The target was a response regulator receiver domain-containing protein from Pseudomonadota. The site addressed by the 67-residue minibinder comprised one face of a helix near the target's N-terminus, together with a loop and the start of a helix near its C-terminus.

Target sequence: MARRVLLIEDEPNIIEAISFILSRDGWTVHTHSDGATALDRVRAHPPDLVILDAMLPGLSGFDILGELRADAGLGDLPVMMLTARGQDRDRALAMRLGATHFMTKPFSNAEILDRVRALARA

Starting binder sequence: SEGEREFIEAMKDFVEVFKVDDEDGLRDLQEFARLMARKYGVEAYQNITLDEAEALLAFLRYLIANE

Predicted structure:
Amino acid sequence: MARRVLLIEDEPNIIEAISFILSRDGWTVHTHSDGATALDRVRAHPPDLVILDAMLPGLSGFDILGELRADAGLGDLPVMMLTARGQDRDRALAMRLGATHFMTKPFSNAEILDRVRALARA
Amino acid sequence: SEGEREFIEAMKDFVEVFKVDDEDGLRDLQEFARLMARKYGVEAYQNITLDEAEALLAFLRYLIANE
Repeated sequence: MARRVLLIEDEPNIIEAISFILSRDGWTVHTHSDGATALDRVRAHPPDLVILDAMLPGLSGFDILGELRADAGLGDLPVMMLTARGQDRDRALAMRLGATHFMTKPFSNAEILDRVRALARA
Repeated sequence: SEGEREFIEAMKDFVEVFKVDDEDGLRDLQEFARLMARKYGVEAYQNITLDEAEALLAFLRYLIANE
């Protein structure tokens, strides 16, 4: 039963907004804001999907993605990267580092719901 | 007020993350506005109507464009 999402994001209002949308669709949303401890958090309670903001204080979302993919036990975990508008280099980097999907802000509520449903069921 | 400022900042963040380009998006904005208004104690928006949410959206877009 794929119901758990870990949202790695440091902006409280963005956390509230995404959690609001996902929870209405029946997802259990856990949050984490410290990039330096993100890998430890994922290992402690592995989610069905990680939503990872590229813009975090400290260790960047791209660094965290690299760490997740390099981990022997977490290499297949679905990861969706969120980033600010329209950088081809950011998409190429995310996919090279092994992101399962890449989504650029702003996006519609339908877009994030459809993607979360698809990725967490895979 | 502090509550109103926090409310407006939360709503600006919402529209910077989520496209509001159809009625479903506007209904989501309306419902999120009610949630944030309760969180920050802004009584005027706690039962915001869809028409008022549309007006709020226009105001938020103006604020963002004129920062």

All structures and binding outcomes were computed, and none came from measurement. Each mutant was made from the best design so far, called the reference, and ranked against it.

## Mutant 1: Ala10

The swap of alanine 10 to lysine was predicted to impair binding severely. Ala10, in the binder's first helix, had rested against target Asn13, whereas the mutant could not be placed on the target with confidence. A long, charged side chain may not have fitted where a methyl group had sat. The starting design remained the reference.

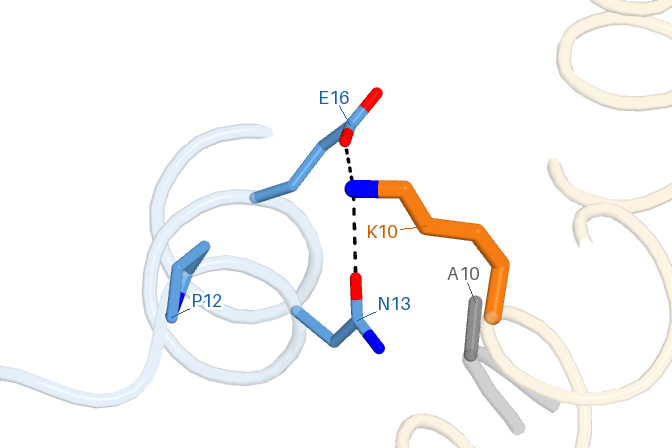
Alanine 10 to lysine, with the old side chain in gray, the new one in orange, and target Pro12, Asn13 and Glu16 in blue. These views use one predicted model apiece and draw its polar contacts as dashes; the text follows the consensus of the predictions, so the two can differ.

## Mutant 2: Asp13

The aspartate 13 to asparagine mutant looked neither better nor worse than the reference in predicted binding. Asp13, in the binder's first helix, had touched and hydrogen-bonded to target Asn13, but lay near the like charge of target Glu11. The neutral amide removed that repulsion and contacted target Asn13 and Ile14, while giving up the hydrogen bond. These effects may have cancelled, and the swap was not kept.

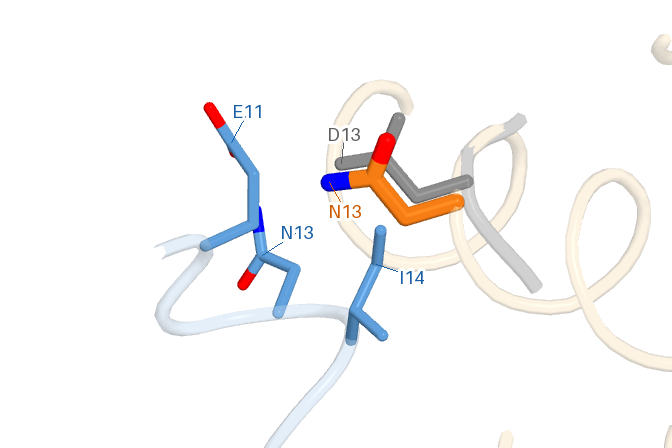
Aspartate 13 to asparagine, beside target Glu11, Asn13 and Ile14.

## Mutant 3: Phe32

In the modelled complex, the phenylalanine 32 to valine mutant bound less favorably than the reference. From the binder's second helix, the ring had spanned target Glu16, Ala17 and Phe20, and valine reached only the last two. Binder Asp13 and Asp28 also lost their packing against target Asn13 and Ile21, respectively, although binder Val17 gained contact with target Lys105. The smaller side chain probably covered too little of the target helix, and Phe32 was retained.

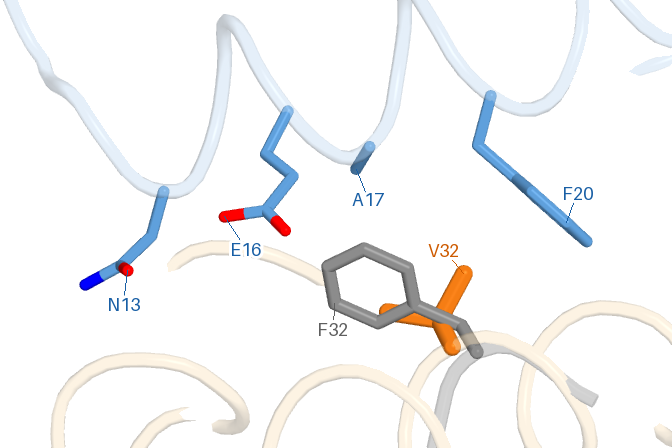
Phenylalanine 32 to valine, facing target Asn13, Glu16, Ala17 and Phe20.

## Mutant 4: Phe32

Phenylalanine 32 to isoleucine was evaluated next, and the predicted effect on binding was unfavorable. Like valine, isoleucine kept target Ala17 and Phe20 but missed Glu16. The same packing by binder Asp13 and Asp28 disappeared, as did the hydrogen bond from Asp13, and new contacts by binder Val17, Met36 and Lys39 evidently did not compensate. Together, the two discarded swaps suggested that hydrophobicity alone could not replace the reach of the ring.

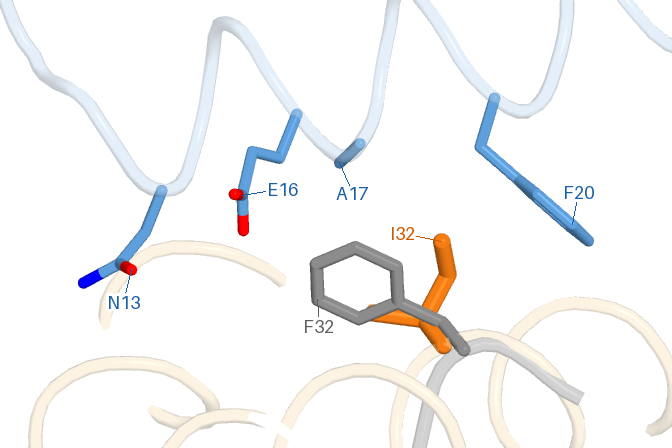
Phenylalanine 32 to isoleucine, facing target Asn13, Glu16, Ala17 and Phe20.

## Mutant 5: Glu16

With glutamate 16 to arginine installed, the design was predicted to be a superior binder. Both side chains, in the binder's first helix, only grazed target Lys105 and Pro106, so direct contacts did not explain the gain. A longer-range effect of reversing the charge was possible, since the site carried several glutamates. This mutant became the reference.

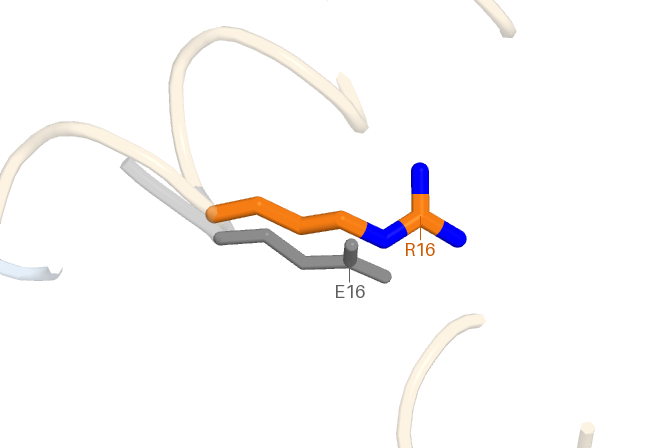
Glutamate 16 to arginine, with no target residue near enough to be drawn.

## Mutant 6: Ala10 and Phe18

Alanine 10 to leucine, combined with phenylalanine 18 to proline, greatly impaired predicted binding. Phe18, in the loop after the binder's first helix, had nestled among target Ala17, Ile18, Ile21, Phe107 and Asn109, while binder Ala10 only brushed target Asn13. No reliable complex emerged for the mutant. Proline would remove the aromatic packing and constrain the loop, and leucine might crowd its surroundings, but their effects could not be separated. Neither swap was kept.

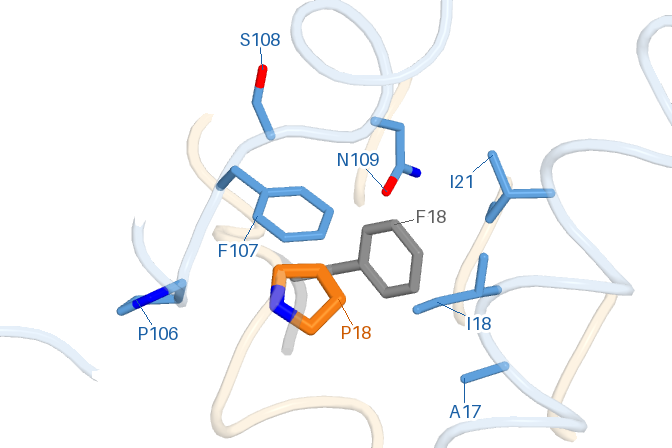
Phenylalanine 18 to proline, with the mutant laid onto the earlier design's pose beside target Ala17, Ile18, Ile21, Phe107 and Asn109.

## Mutant 7: Arg16 and Phe18

The mutant carrying arginine 16 to leucine and phenylalanine 18 to tyrosine looked like a worse binder than the reference in the predictions. Leucine stayed at the fringe of target Lys105 and Pro106. Tyrosine preserved the ring's packing and added a hydrogen bond to the backbone of target Ala17, while binder Phe14 gained contact with target Phe20. The contacts therefore did not account for the decline. Burial of a polar hydroxyl, loss of the positive charge, or both may have contributed, and the reference stood.

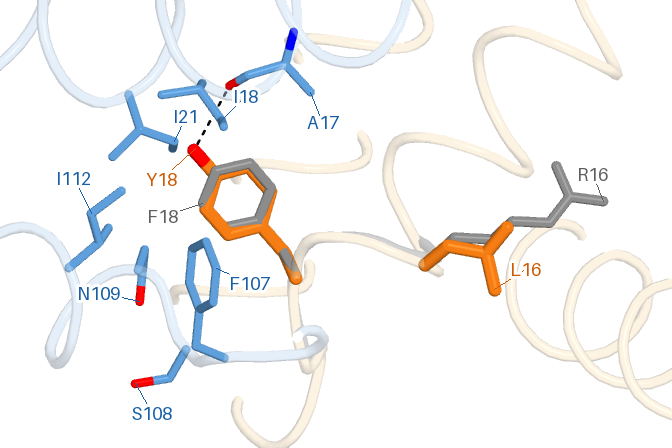
Phenylalanine 18 to tyrosine and arginine 16 to leucine, shown with target Ala17, Ile18, Ile21, Phe107 and Asn109.

## Mutant 8: Glu31

Modelled with the target, the glutamate 31 to tyrosine mutant bound less favorably than the reference. Glu31, in the binder's second helix, had lain against target Phe20 and formed a salt bridge with target Arg24. Tyrosine maintained the packing but had no charge to offer the arginine, which plausibly explained the loss. Glu31 was retained.

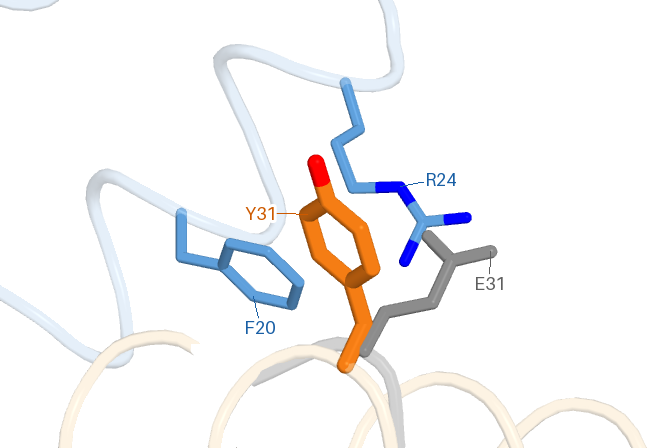
Glutamate 31 to tyrosine, next to target Phe20 and Arg24.

## Mutant 9: Lys19 and Phe59

Lysine 19 to arginine and phenylalanine 59 to arginine were evaluated together, and the computed effect on binding was favorable. Lys19, in the binder's loop, had contacted target Pro106, Phe107 and Ser108, with a backbone-to-backbone hydrogen bond to Phe107. Arginine kept all but the Ser108 contact, and added a hydrogen bond to the backbone of target Pro106 and a salt bridge with target Glu111.

Position 59, in the binder's third helix, had no lasting target contact in either form. Arg19, whose guanidinium group can engage several partners, was thus the likelier contributor, although no mutant isolated it. Both swaps entered the reference.

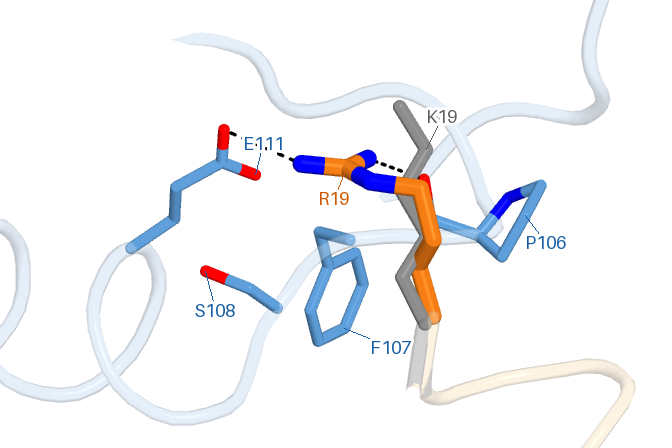
Lysine 19 to arginine, alongside target Pro106, Phe107, Ser108 and Glu111.

## Mutant 10: Asp24

With aspartate 24 to serine in place, the design was expected to bind better than the reference. Asp24, early in the binder's second helix, had made no persistent contact with the target, whereas serine hydrogen-bonded to target Asn109. The small, neutral hydroxyl appeared to suit that amide better than the carboxylate had. The swap was carried forward with the three arginines.

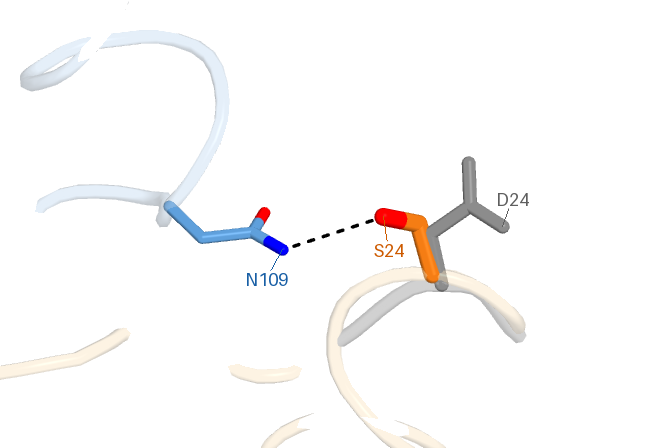
Aspartate 24 to serine, near target Asn109.

## Mutant 11: Asp28

Predicted binding was impaired in the aspartate 28 to glycine mutant. From the binder's second helix, Asp28 had pressed against target Ile21 and hydrogen-bonded to target Asn109. Glycine only skimmed target Phe20 and Asn109, and the bond from binder Ser24 to Asn109 also vanished, although binder Ala10 gained packing against target Asn13. Losing both bonds, perhaps along with some helix stability, was the probable cause. The swap was discarded.

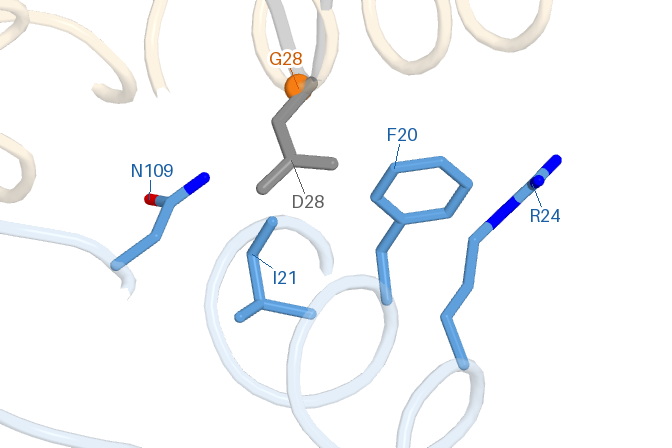
Aspartate 28 to glycine, opposite target Phe20, Ile21, Arg24 and Asn109.

## Mutant 12: Ala10 and Phe14

The mutant combining alanine 10 to serine with phenylalanine 14 to valine looked far worse than the reference in computed binding. Both positions lay in the binder's first helix. Serine gained a hydrogen bond to target Asn13, but valine touched only target Ala17, where the ring had also reached Ile21. Binder Val17 exchanged target Ile18 for Lys105, and binder Asp28 lost target Ile21. Poorer coverage of these isoleucines offered an explanation, though neither swap was tested alone. Neither was kept.

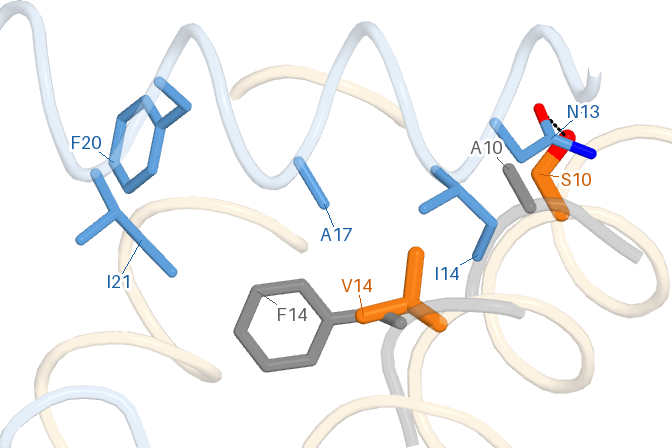
Phenylalanine 14 to valine and alanine 10 to serine, against target Asn13, Ile14, Ala17, Phe20 and Ile21.

## Mutant 13: Glu31 and Phe32

In the predictions, the mutant with glutamate 31 to aspartate and phenylalanine 32 to aspartate bound far less favorably than the reference. Both original residues had contacted target Phe20, and binder Phe32 had also covered target Glu16 and Ala17. The mutant yielded no dependable binding arrangement. Short carboxylates would cover this surface poorly, and one at position 32 might repel target Glu16, but the individual contributions were unresolved. The reference was unchanged.

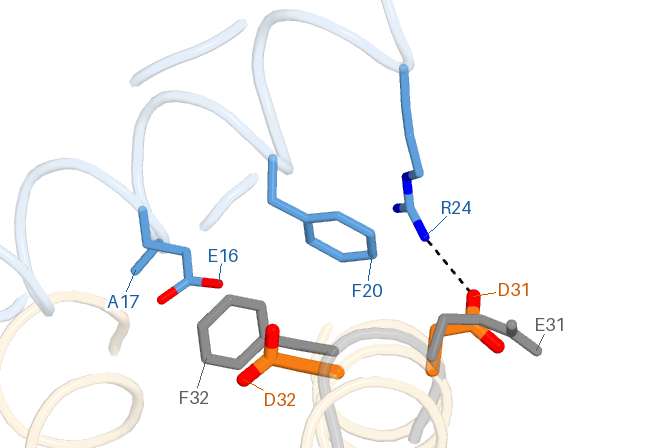
Phenylalanine 32 to aspartate and glutamate 31 to aspartate, shown with target Glu16, Ala17, Phe20 and Arg24.

## Mutant 14: Ser24 and Asp51

Serine 24 to aspartate was assessed with aspartate 51 to glutamate, and the prediction for binding was unfavorable. The hydrogen bond from binder position 24 to target Asn109 gave way to a marginal contact. Position 51, in the binder's third helix, had no stable contact before or after. Because mutant 10 had isolated the opposite swap at position 24, loss of the serine was the likely cause. Both swaps were dropped.

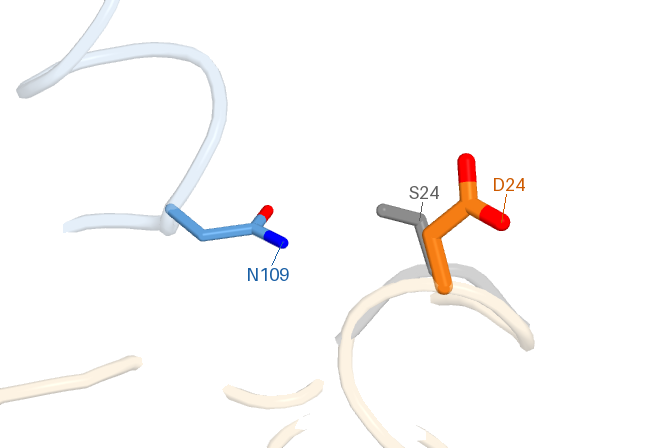
Serine 24 to aspartate, near target Asn109.

## Mutant 15: Val15

With valine 15 to tryptophan installed, the design was predicted to be an inferior binder. Either side chain, in the binder's first helix, made only glancing contact with target Pro106. The large ring gained no packing, and the contacts left the decline unexplained. Val15 was retained.

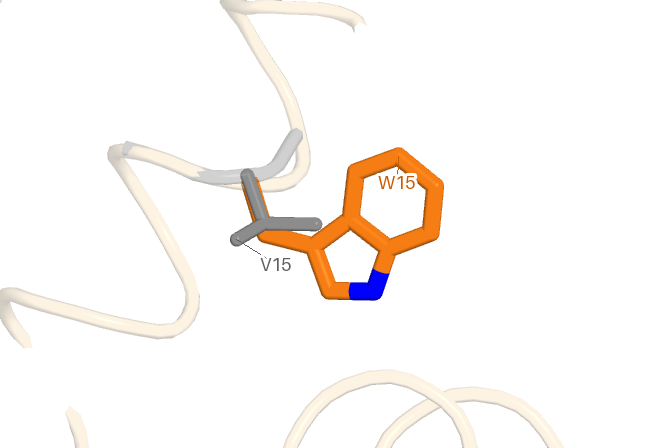
Valine 15 to tryptophan, with no target residue close enough to be shown.

## Mutant 16: Gly25

The swap of glycine 25 to alanine weakened predicted binding. Both residues, in the binder's second helix, scarcely met target Asn109, but neighboring binder Ser24 lost its hydrogen bond to that residue. Even a methyl group may have disturbed the local fit, and the swap was not kept.

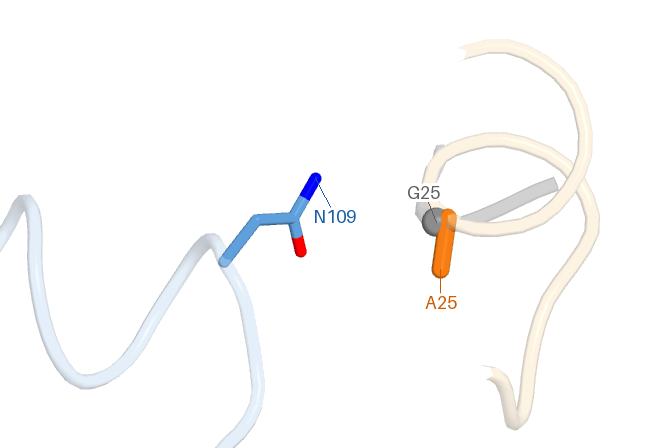
Glycine 25 to alanine, near target Asn109.

## The final design and the preferences of the site

Mutant 10 was the best design overall, with a confidently modelled interface and far better predicted binding than the start. It carried glutamate 16 to arginine, lysine 19 to arginine, aspartate 24 to serine and phenylalanine 59 to arginine.

Final binder sequence: SEGEREFIEAMKDFVRVFRVDDESGLRDLQEFARLMARKYGVEAYQNITLDEAEALLARLRYLIANE

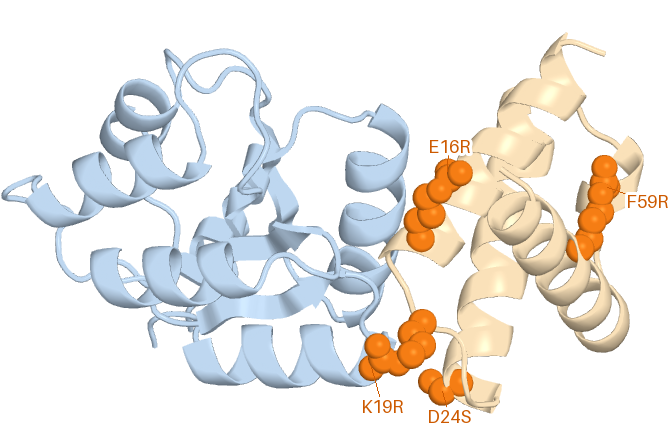
The whole final complex, with the target in pale blue, the binder in pale orange and the side chains that differ from the start as orange spheres.

The predictions favored a hydrophobic center built from binder Phe14, Val17, Phe18 and Phe32, which together covered target Ile14, Ala17, Ile18, Phe20, Ile21 and Phe107. The case for a large ring was clearest at position 32, since positions 14 and 18 were changed only in double mutants.

Around this center, the favored design bonded the backbones of binder Val17 and Arg19 to that of target Phe107. It paired Arg19 and Lys39 with target Glu111 and Glu16, respectively, and offered Ser24 and Asp28 as hydrogen-bond partners to target Asn109. Arginine was preferred to glutamate at binder position 16, and position 13 accepted aspartate or asparagine. Glutamate was preferred to tyrosine at position 31, although its salt bridge was absent from the final model.

The predictions argued against shrinking binder Phe32, placing lysine at position 10 or tryptophan at 15, and making swaps at 24, 25 or 28 that disturbed the bonds to target Asn109. Less directly, they also disfavored smaller or more polar replacements for the rings at binder positions 14 and 18.